# Engineering a Nanobody Interface with RsfS

The target was the ribosomal silencing factor RsfS from Eubacteriales, and the binder was a nanobody (VHH).

Target sequence: MDSKTMAMAAAKALYDRKGEHVDVIHVADMTIIADYMVLASGNSPIQVRALCDDLQEKMAEQGVDCIRLEGYASGRWIVCDYGDLLVHIFHKEEREFYNLERLWSDGGNVERYEG

Starting nanobody: QVQLQESGGGLVQPGGSLRLSCTASESSRNTRSMGWYRQISGKERELVARIIPIFGPPDYSDSVKGRFTITRDNTKNTVYLQMNSLKRGDTAVYYCNARGSPDDDTEDIWGQGTQVTVSS

Backbone model:
């Protein structure tokens, strides 16, 4: 599965599970770390972990397994590593603190996923 | 637990330069954020510059962009802050910070601070 298709599948999984502010960011021109990043927010550590669980289930149904998972226990910032895709699931407070989408946003590489 | 040791502070004239170093006591490659904050007398501690490896380019406060450069040497567990074109308003205690591990993003580690004084 190519990186854009993975990013859109992850965005859909997070959106369908009521993740807030689901953004798909094309970062290949800015970094070698990944081609895409997907950001989403949850309102509590429990919801953030649930979003991660559902994401992993939906991606696995499509034959895509998470390579590495970081930050699950605290539920404040979970990173799901799919290689050319990195998924960031934040507690809303942590997302506001880092405000990291501003570092990559140039007005043309960010898409809000809305269904 | 990672411990942070700062060095490189001191007295410098306006327009001068300093280089701060922050060495971690053990590998900090899994730390989500590492960088520098400062406390100007009478103000709250504020971001200066930080590296968040998963997000690419360093994050600089607006007040230091173009003058300060943060770099990281993972082989030495060290983060550097090159401070050029220093102004009196840069006078502060500079603190090294490492925040978050993959499994404990509430972990927040601070150095003891190093004084930077810009004075004629």
């Amino acid at each position: 599965m190519d990186s854009k298709t993975m990013a859109m599948a992850a965005a859909k999984a997070l959106y369908d599970r009521k993740g807030e502010h689901v953004d798909v960011i094309h970062v290949a021109d800015m970094t070698i770390i990944a081609d895409y990043m997907v950001l989403a927010s949850g309102n509590s550590p429990i919801q953030v972990r649930a979003l991660c669980d559902d994401l992993q289930e939906k991606m696995a149904e499509q034959g895509v397994d998470c390579i590495r998972l970081e930050g699950y226990a605290s539920g404040r910032w979970i990173v799901c590593d799919y290689g050319d895709l990195l998924v960031h699931i934040f507690h809303k407070e942590e997302r506001e603190f880092y405000n990291l989408e501003r570092l990559w946003s140039d007005g043309g590489n960010v898409e809000r996923y809305e269904g | 637990q990672v411990q942070l040791q700062e060095s490189g502070g001191g007295l410098v004239q306006p327009g001068g330069s300093l280089r701060l170093s922050c060495t971690a006591s053990e590998s900090s490659r899994n730390t989500r954020s590492m960088g520098w904050y400062r406390q100007i007398s009478g103000k709250e501690r504020e971001l200066v510059a930080r590296i968040i490896p998963i997000f690419g380019p360093p994050d600089y406060s607006d007040s230091v962009k173009g003058r300060f450069t943060i770099t990281r040497d993972n082989t030495k567990n060290t983060v550097y802050l090159q401070m050029n074109s220093l102004k009196r308003g840069d006078t502060a205690v500079y603190y090294c910070n490492a925040r978050g591990s993959p499994d404990d993003d509430t972990e927040d580690i601070w150095g003891q601070g190093t004084q930077v004084t810009v004075s004629s």

The site on RsfS combined strand residues, including Met37, Trp77 and His88, with the helical residues Phe97, Tyr98, Leu100, Leu103 and Trp104. Alongside this largely hydrophobic surface lay the polar side chains of Glu70, Ser74, Arg76, Glu94 and Arg102. Numbering is sequential along each chain and follows no antibody scheme.

All structures and outcomes were computed, so each comparison reflects a predicted interface rather than an assay. Each mutant was made from, and compared with, the best design so far, called the parent.

## Contacts with the strands and helices

The double mutant F55I/D59H scored far below the starting nanobody, which remained the parent. In CDR2, Phe55 had rested against target Met37, Trp77, His88, Leu100 and Trp104, while Asp59 formed a salt bridge with target Arg102. The mutant could not be placed reliably. Losing either the ring or the charge could have been responsible.

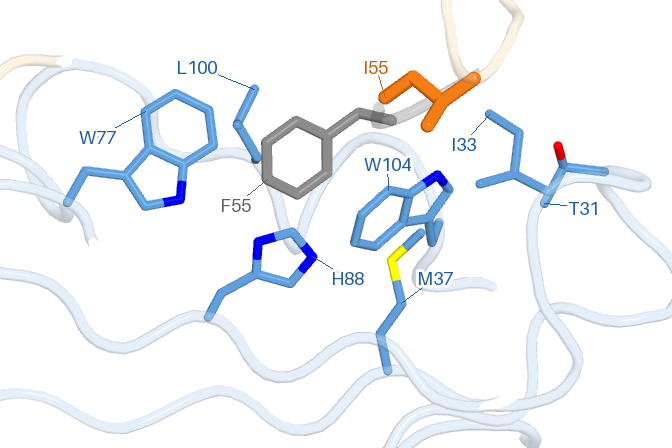
F55I, with the mutant overlaid on the parent's pose, showing the old side chain in gray, the new in orange and target residues including Met37, Trp77 and Trp104 in blue. Throughout, dashed lines are the polar contacts of just the one model drawn; the text goes by what most predictions agree on, which may be fewer bonds.

R32A, in CDR1, scored below the parent and was dropped. Arg32 had paired with target Glu70, lain against Trp77 and hydrogen-bonded to the backbone of both. Alanine was probably too short to reach this surface, although the mutant gave no dependable pose to inspect.

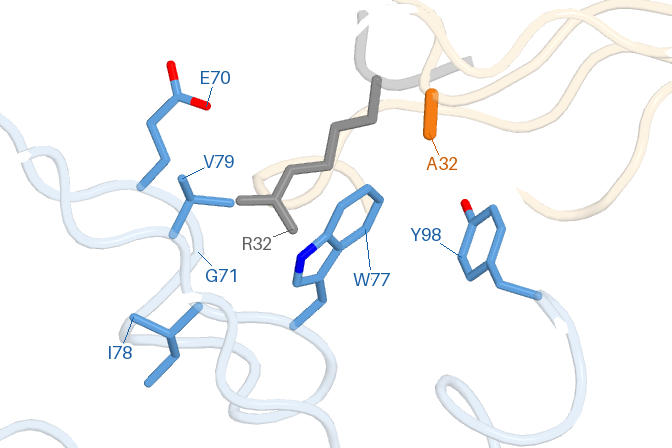
R32A beside target Glu70, Trp77 and Tyr98.

With T106G, in CDR3, the score was essentially unchanged, and threonine was kept. Thr106 had only grazed target Arg76, and glycine made similarly marginal contact with Arg76 and Glu94. The hydrogen bond from binder Asp105 to target Ser74 disappeared at no evident cost.

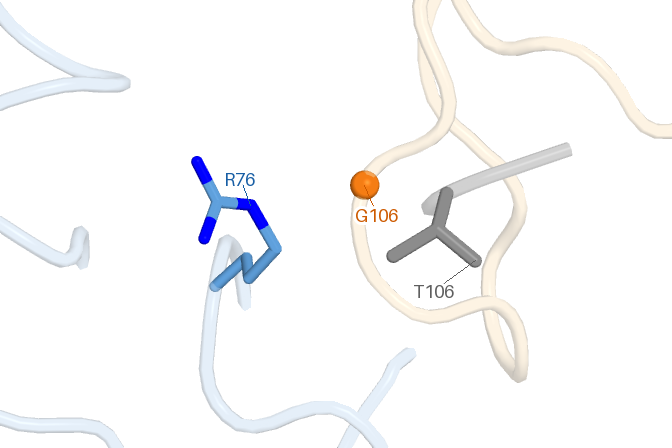
T106G beside target Arg76.

## CDR2 and the hydrophobic surface

G56W scored below the parent and was discarded. Gly56 had brushed target Thr31 and Ile33, whereas the mutant's position on RsfS was uncertain. There may have been no room for an indole ring, or the loop may have needed the backbone freedom of glycine.

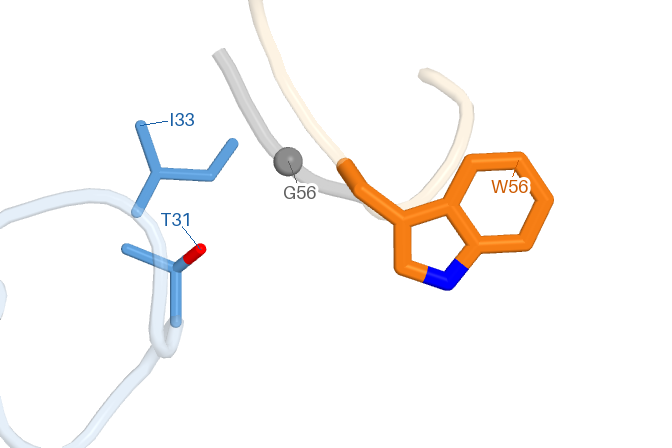
G56W near target Thr31 and Ile33.

The neighboring substitution P57K scored above the parent and was carried forward. Proline had scarcely reached target Leu103 and Trp104, but lysine lay against both, plausibly using the hydrocarbon part of its long side chain. Binder Arg50 also gained a hydrogen bond to the backbone of target Phe97, while binder Ile54 lost contact with target Leu86 and His88.

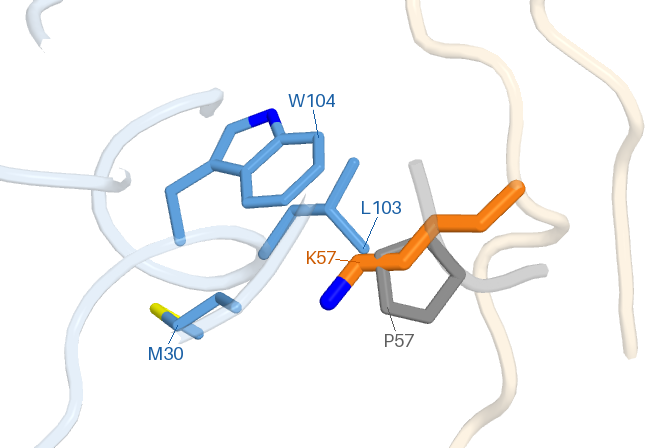
P57K with target Met30, Leu103 and Trp104.

Added to P57K, I52F scored above that parent and replaced it. Isoleucine had contacted target Tyr98 alone, while phenylalanine also reached Trp77, Leu100 and Leu103, suggesting that the ring filled this hydrophobic space more completely. Elsewhere, binder Arg99 gained a hydrogen bond to target Tyr98, and binder Ser33 and Phe55 lost contact with target Tyr98 and Trp77, respectively.

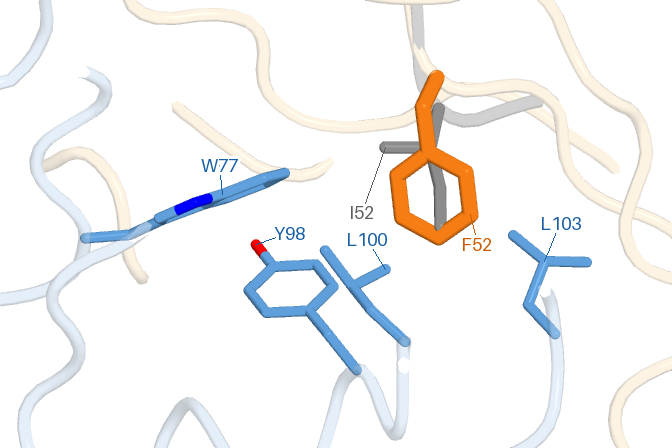
I52F among target Trp77, Tyr98, Leu100 and Leu103.

## Around target Glu94 and Tyr98

The CDR3 mutant D108H scored below the parent and was not retained. Asp108 had made no consistent contact, whereas histidine hydrogen-bonded to target Glu94 and leaned on Glu94, Phe97 and Tyr98. Binder Ser33 and Tyr37 gained contacts too, but binder Arg99 lost its packing with target Phe97 and its hydrogen bond to Tyr98. The new interactions may have displaced more valuable ones.

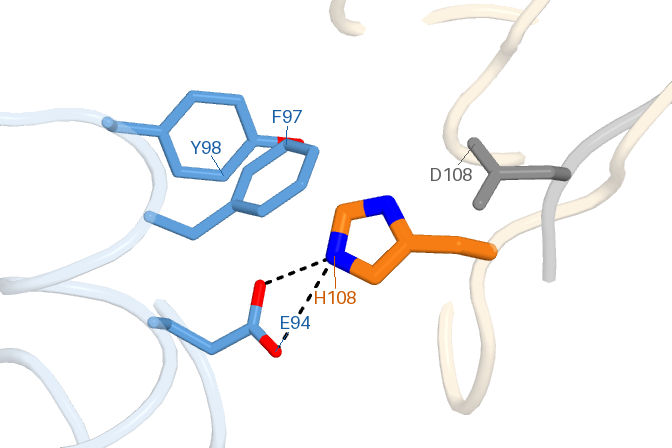
D108H facing target Glu94, Phe97 and Tyr98.

Together, S33T/P53V scored above the parent, and both substitutions were kept. Binder Ser33 had only skimmed target Tyr98, but threonine, with its extra methyl group, settled against it. Neither proline nor valine at position 53 made steady contact, though nearby Phe55 picked up target Met37. The gain could have come from closer packing, an altered CDR2 backbone or both.

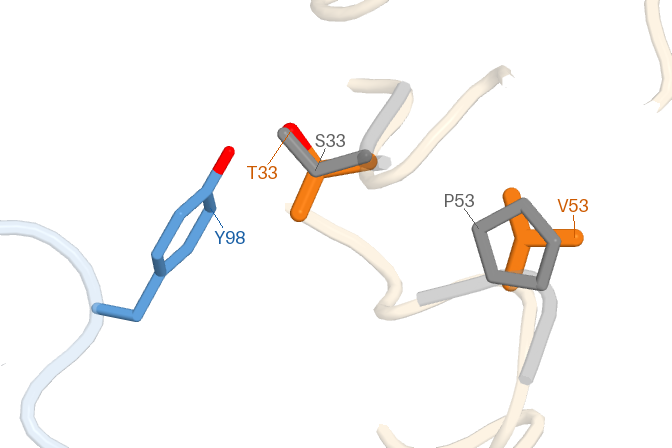
S33T/P53V with target Tyr98.

R32L/D108H scored far below the new parent and was set aside. Arg32 had stretched across target Trp77 and Tyr98 and hydrogen-bonded to the Trp77 backbone. The shorter, branched leucine may have fitted poorly, but no trustworthy pose emerged. Because D108H had already been unfavorable alone, the loss could not be assigned to leucine.

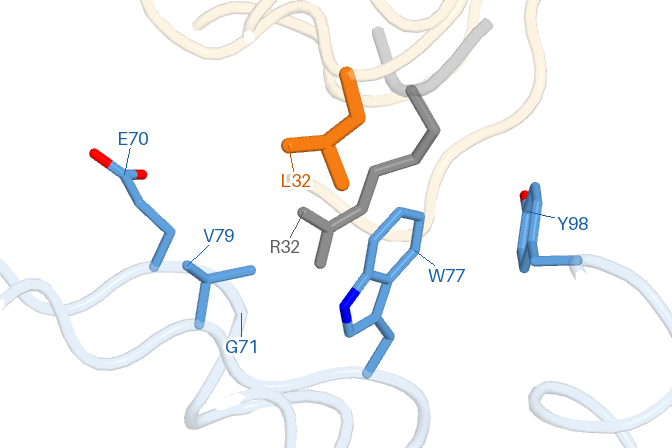
R32L near target Glu70, Trp77 and Tyr98.

The charge reversal R99D scored far below the parent, so arginine stayed. It had formed a salt bridge with target Glu94 and covered Phe97 and Tyr98, whereas aspartate kept only a hydrogen bond to Tyr98. A short acidic side chain probably suited neither the glutamate nor the rings. A salt bridge gained between binder Arg32 and target Glu70 did not compensate.

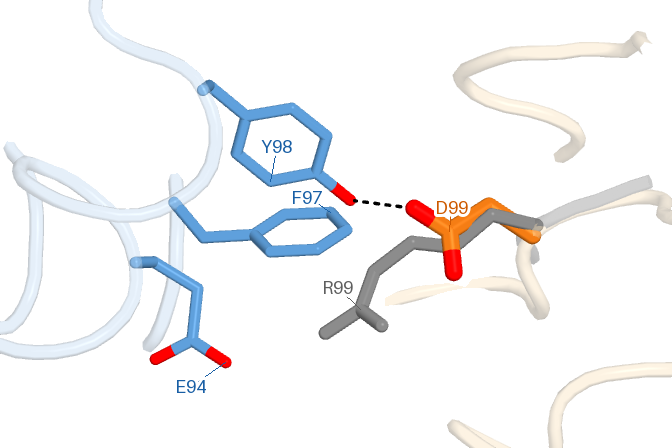
R99D beside target Glu94, Phe97 and Tyr98.

## CDR3 near target Ser74 and Arg76

For D105E/T106I, the score fell far below the parent's, and neither substitution was kept. Asp105 had hydrogen-bonded to target Ser74, and Thr106 in this parent rested on target Arg76 and Glu94. Neither replacement held a steady contact. Binder Arg99 now lay near the similarly charged target Arg76, and binder Arg32 and Thr33 lost target Tyr98, suggesting a disturbance that spread beyond CDR3.

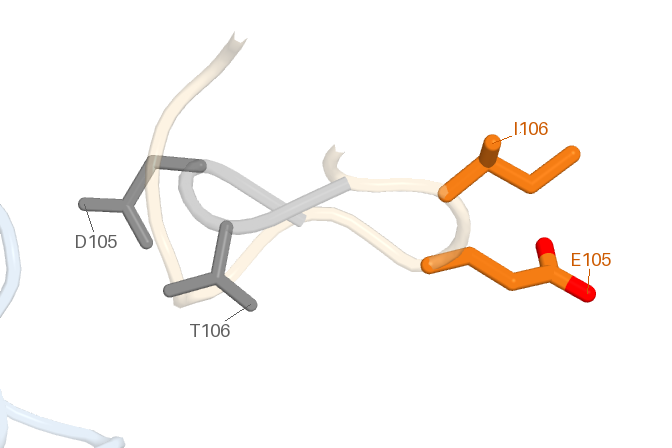
D105E/T106I, with the parent overlaid on the mutant's pose and no target residue close enough to draw.

S101D scored far below the parent and was rejected. Ser101 had made no lasting contact. The new aspartate hydrogen-bonded to target Ser74, while binder Asp105 lost that partner and binder Thr106 left target Arg76. Another carboxylate in an already acidic loop may have competed for Ser74 and shifted the loop unfavorably.

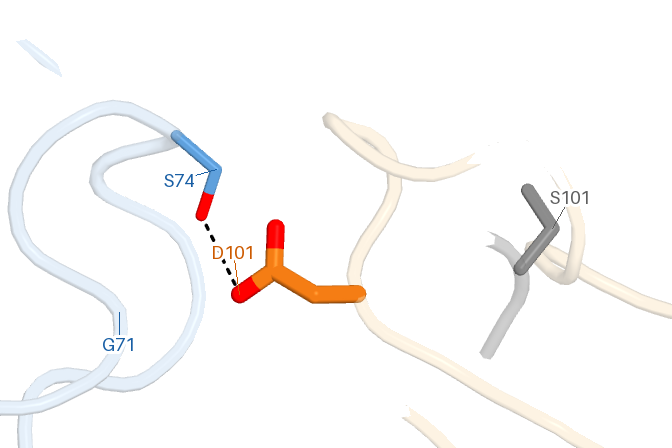
S101D near target Gly71 and Ser74, with the parent overlaid on the mutant's pose.

## The aromatic center and its polar rim

R50P/I54Y scored far below the parent and went no further. Arg50 had hydrogen-bonded to the backbone of target Phe97 and Tyr98, and Ile54 had sat against target Trp77 and Val79. Proline cannot donate those bonds, and tyrosine may have been too bulky. With both changed and no reliable pose, the effects could not be separated.

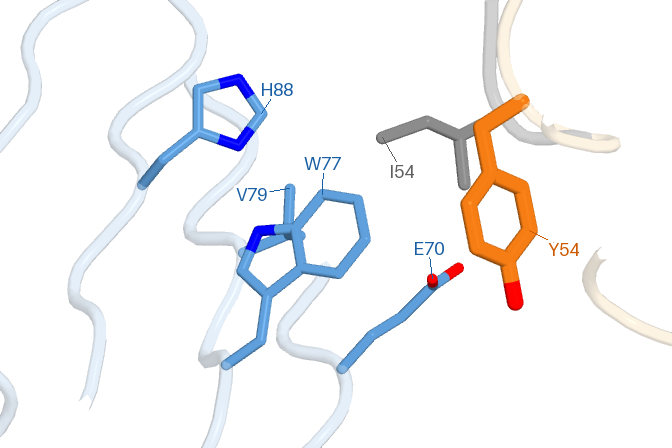
I54Y near target Trp77, Val79 and His88, with the mutant overlaid on the parent's pose.

With F52G, the nanobody scored far below the parent, which was retained. The substitution removed the ring that had bridged target Trp77, Tyr98, Leu100 and Leu103, and the complex was no longer predicted with confidence. This agreed with the gain from I52F in suggesting that the space needed filling.

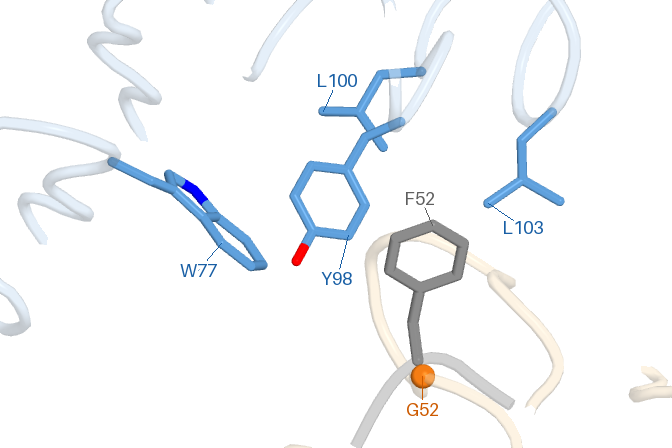
F52G among target Trp77, Tyr98, Leu100 and Leu103.

The pair F55A/D105T scored far below the parent and was dropped. Phe55 had nestled among target Ile33, Met37, His88, Leu100, Leu103 and Trp104, while Asp105 bonded to target Ser74. The mutant had no well-defined placement. Loss of the ring was a plausible cause, but Phe55 was never substituted alone.

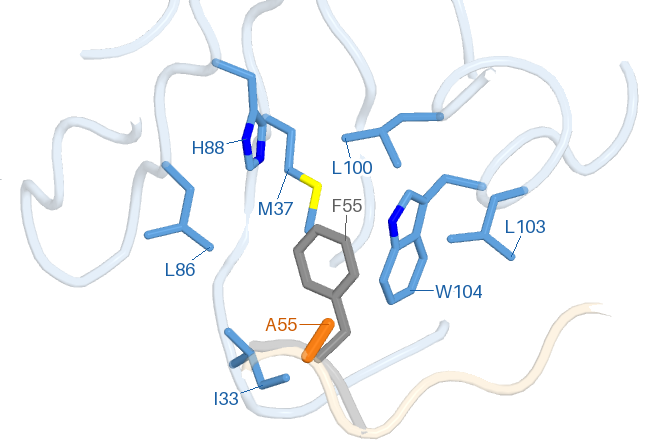
F55A near target Met37, His88 and Trp104, with the mutant overlaid on the parent's pose.

D105L alone scored far below the parent, and aspartate was kept. Leucine could not make the hydrogen bond to target Ser74 and hardly touched that residue. This suggested a preference for a short polar side chain, though the bond may not explain everything, since T106G had lost it without penalty in an earlier parent.

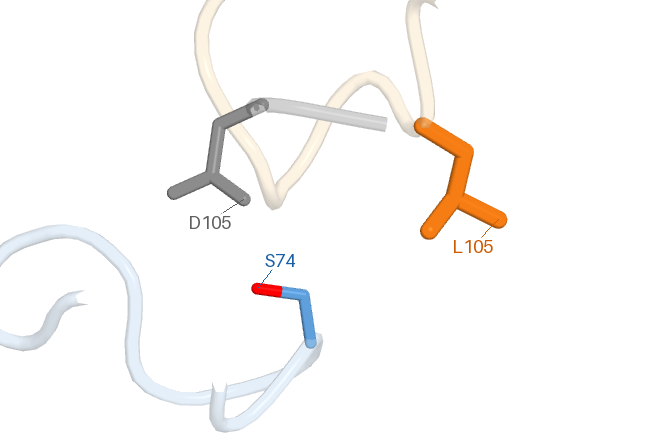
D105L beside target Ser74, with the parent overlaid on the mutant's pose.

F52Y, which added a hydroxyl group, scored far below the parent and was not adopted. Tyrosine still met target Tyr98, Leu100 and Leu103 but lost Trp77. It hydrogen-bonded to the Tyr98 backbone, while binder Arg50 ceased to do so. Accommodating the hydroxyl may have moved the ring and displaced an existing polar interaction.

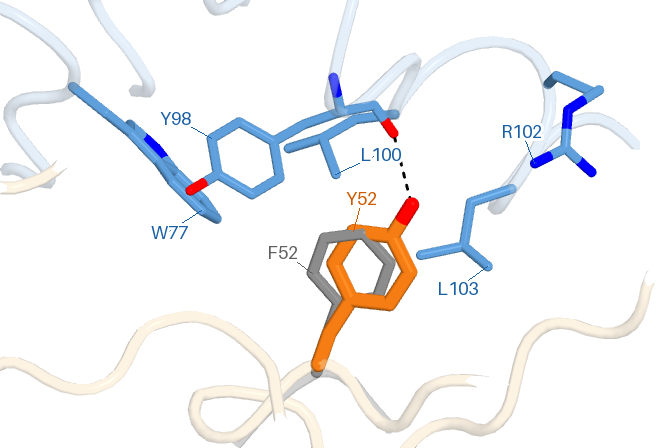
F52Y with target Trp77, Tyr98, Leu100 and Leu103.

R32K scored about level with the parent, which stayed in place. Lysine preserved the packing against target Trp77 and Tyr98 but lacked arginine's hydrogen bond to the Trp77 backbone. Taken with R32A, this implied that length, perhaps with positive charge, mattered more than that bond.

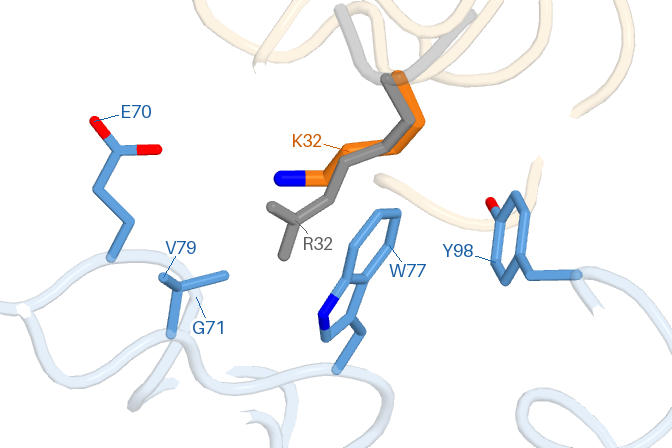
R32K beside target Glu70, Trp77 and Tyr98.

## The complete interface

The best design carried S33T/I52F/P53V/P57K. It scored far above the starting nanobody, and its interface was predicted with confidence.

Final nanobody: QVQLQESGGGLVQPGGSLRLSCTASESSRNTRTMGWYRQISGKERELVARIFVIFGKPDYSDSVKGRFTITRDNTKNTVYLQMNSLKRGDTAVYYCNARGSPDDDTEDIWGQGTQVTVSS

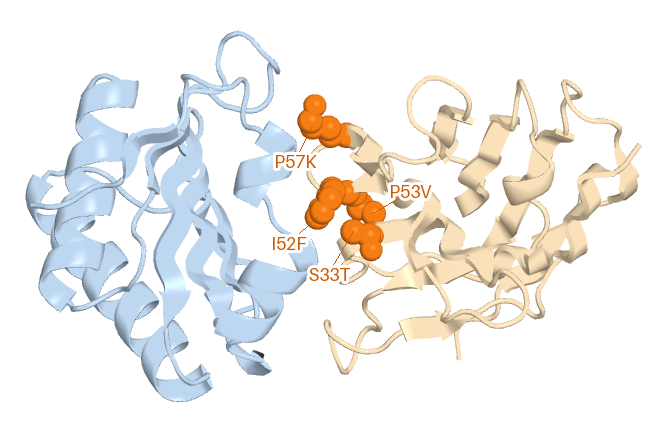
The final complex, with RsfS in pale blue, the nanobody in pale orange and side chains that differ from the start as orange spheres.

The predictions favored a binder whose CDR2 covered the hydrophobic surface of RsfS. The clearest preference was for phenylalanine at position 52, against target Trp77, Tyr98, Leu100 and Leu103, where isoleucine, glycine and tyrosine all did less well. Binder Lys57 extended the coverage over target Leu103 and Trp104. The broad aromatic contact of binder Phe55 and the packing of binder Thr33 against target Tyr98 also appeared useful, although the evidence came from double mutants.

Around this center, the predictions favored a long basic side chain at binder position 32, arginine at 99 to reach target Glu94 and the adjacent rings, and aspartate at 105 facing target Ser74. Binder Arg50 bonded to the target backbone and binder Asp59 paired with target Arg102, but neither was tested alone.

The changes to avoid in the binder were shrinking its central aromatic residues, adding a hydroxyl at 52, placing a bulky ring at 56, and introducing aspartate at 99 or 101. New contacts that came at the expense of established ones, as with His108, Asp101 and Tyr52, accompanied poorer predicted interfaces.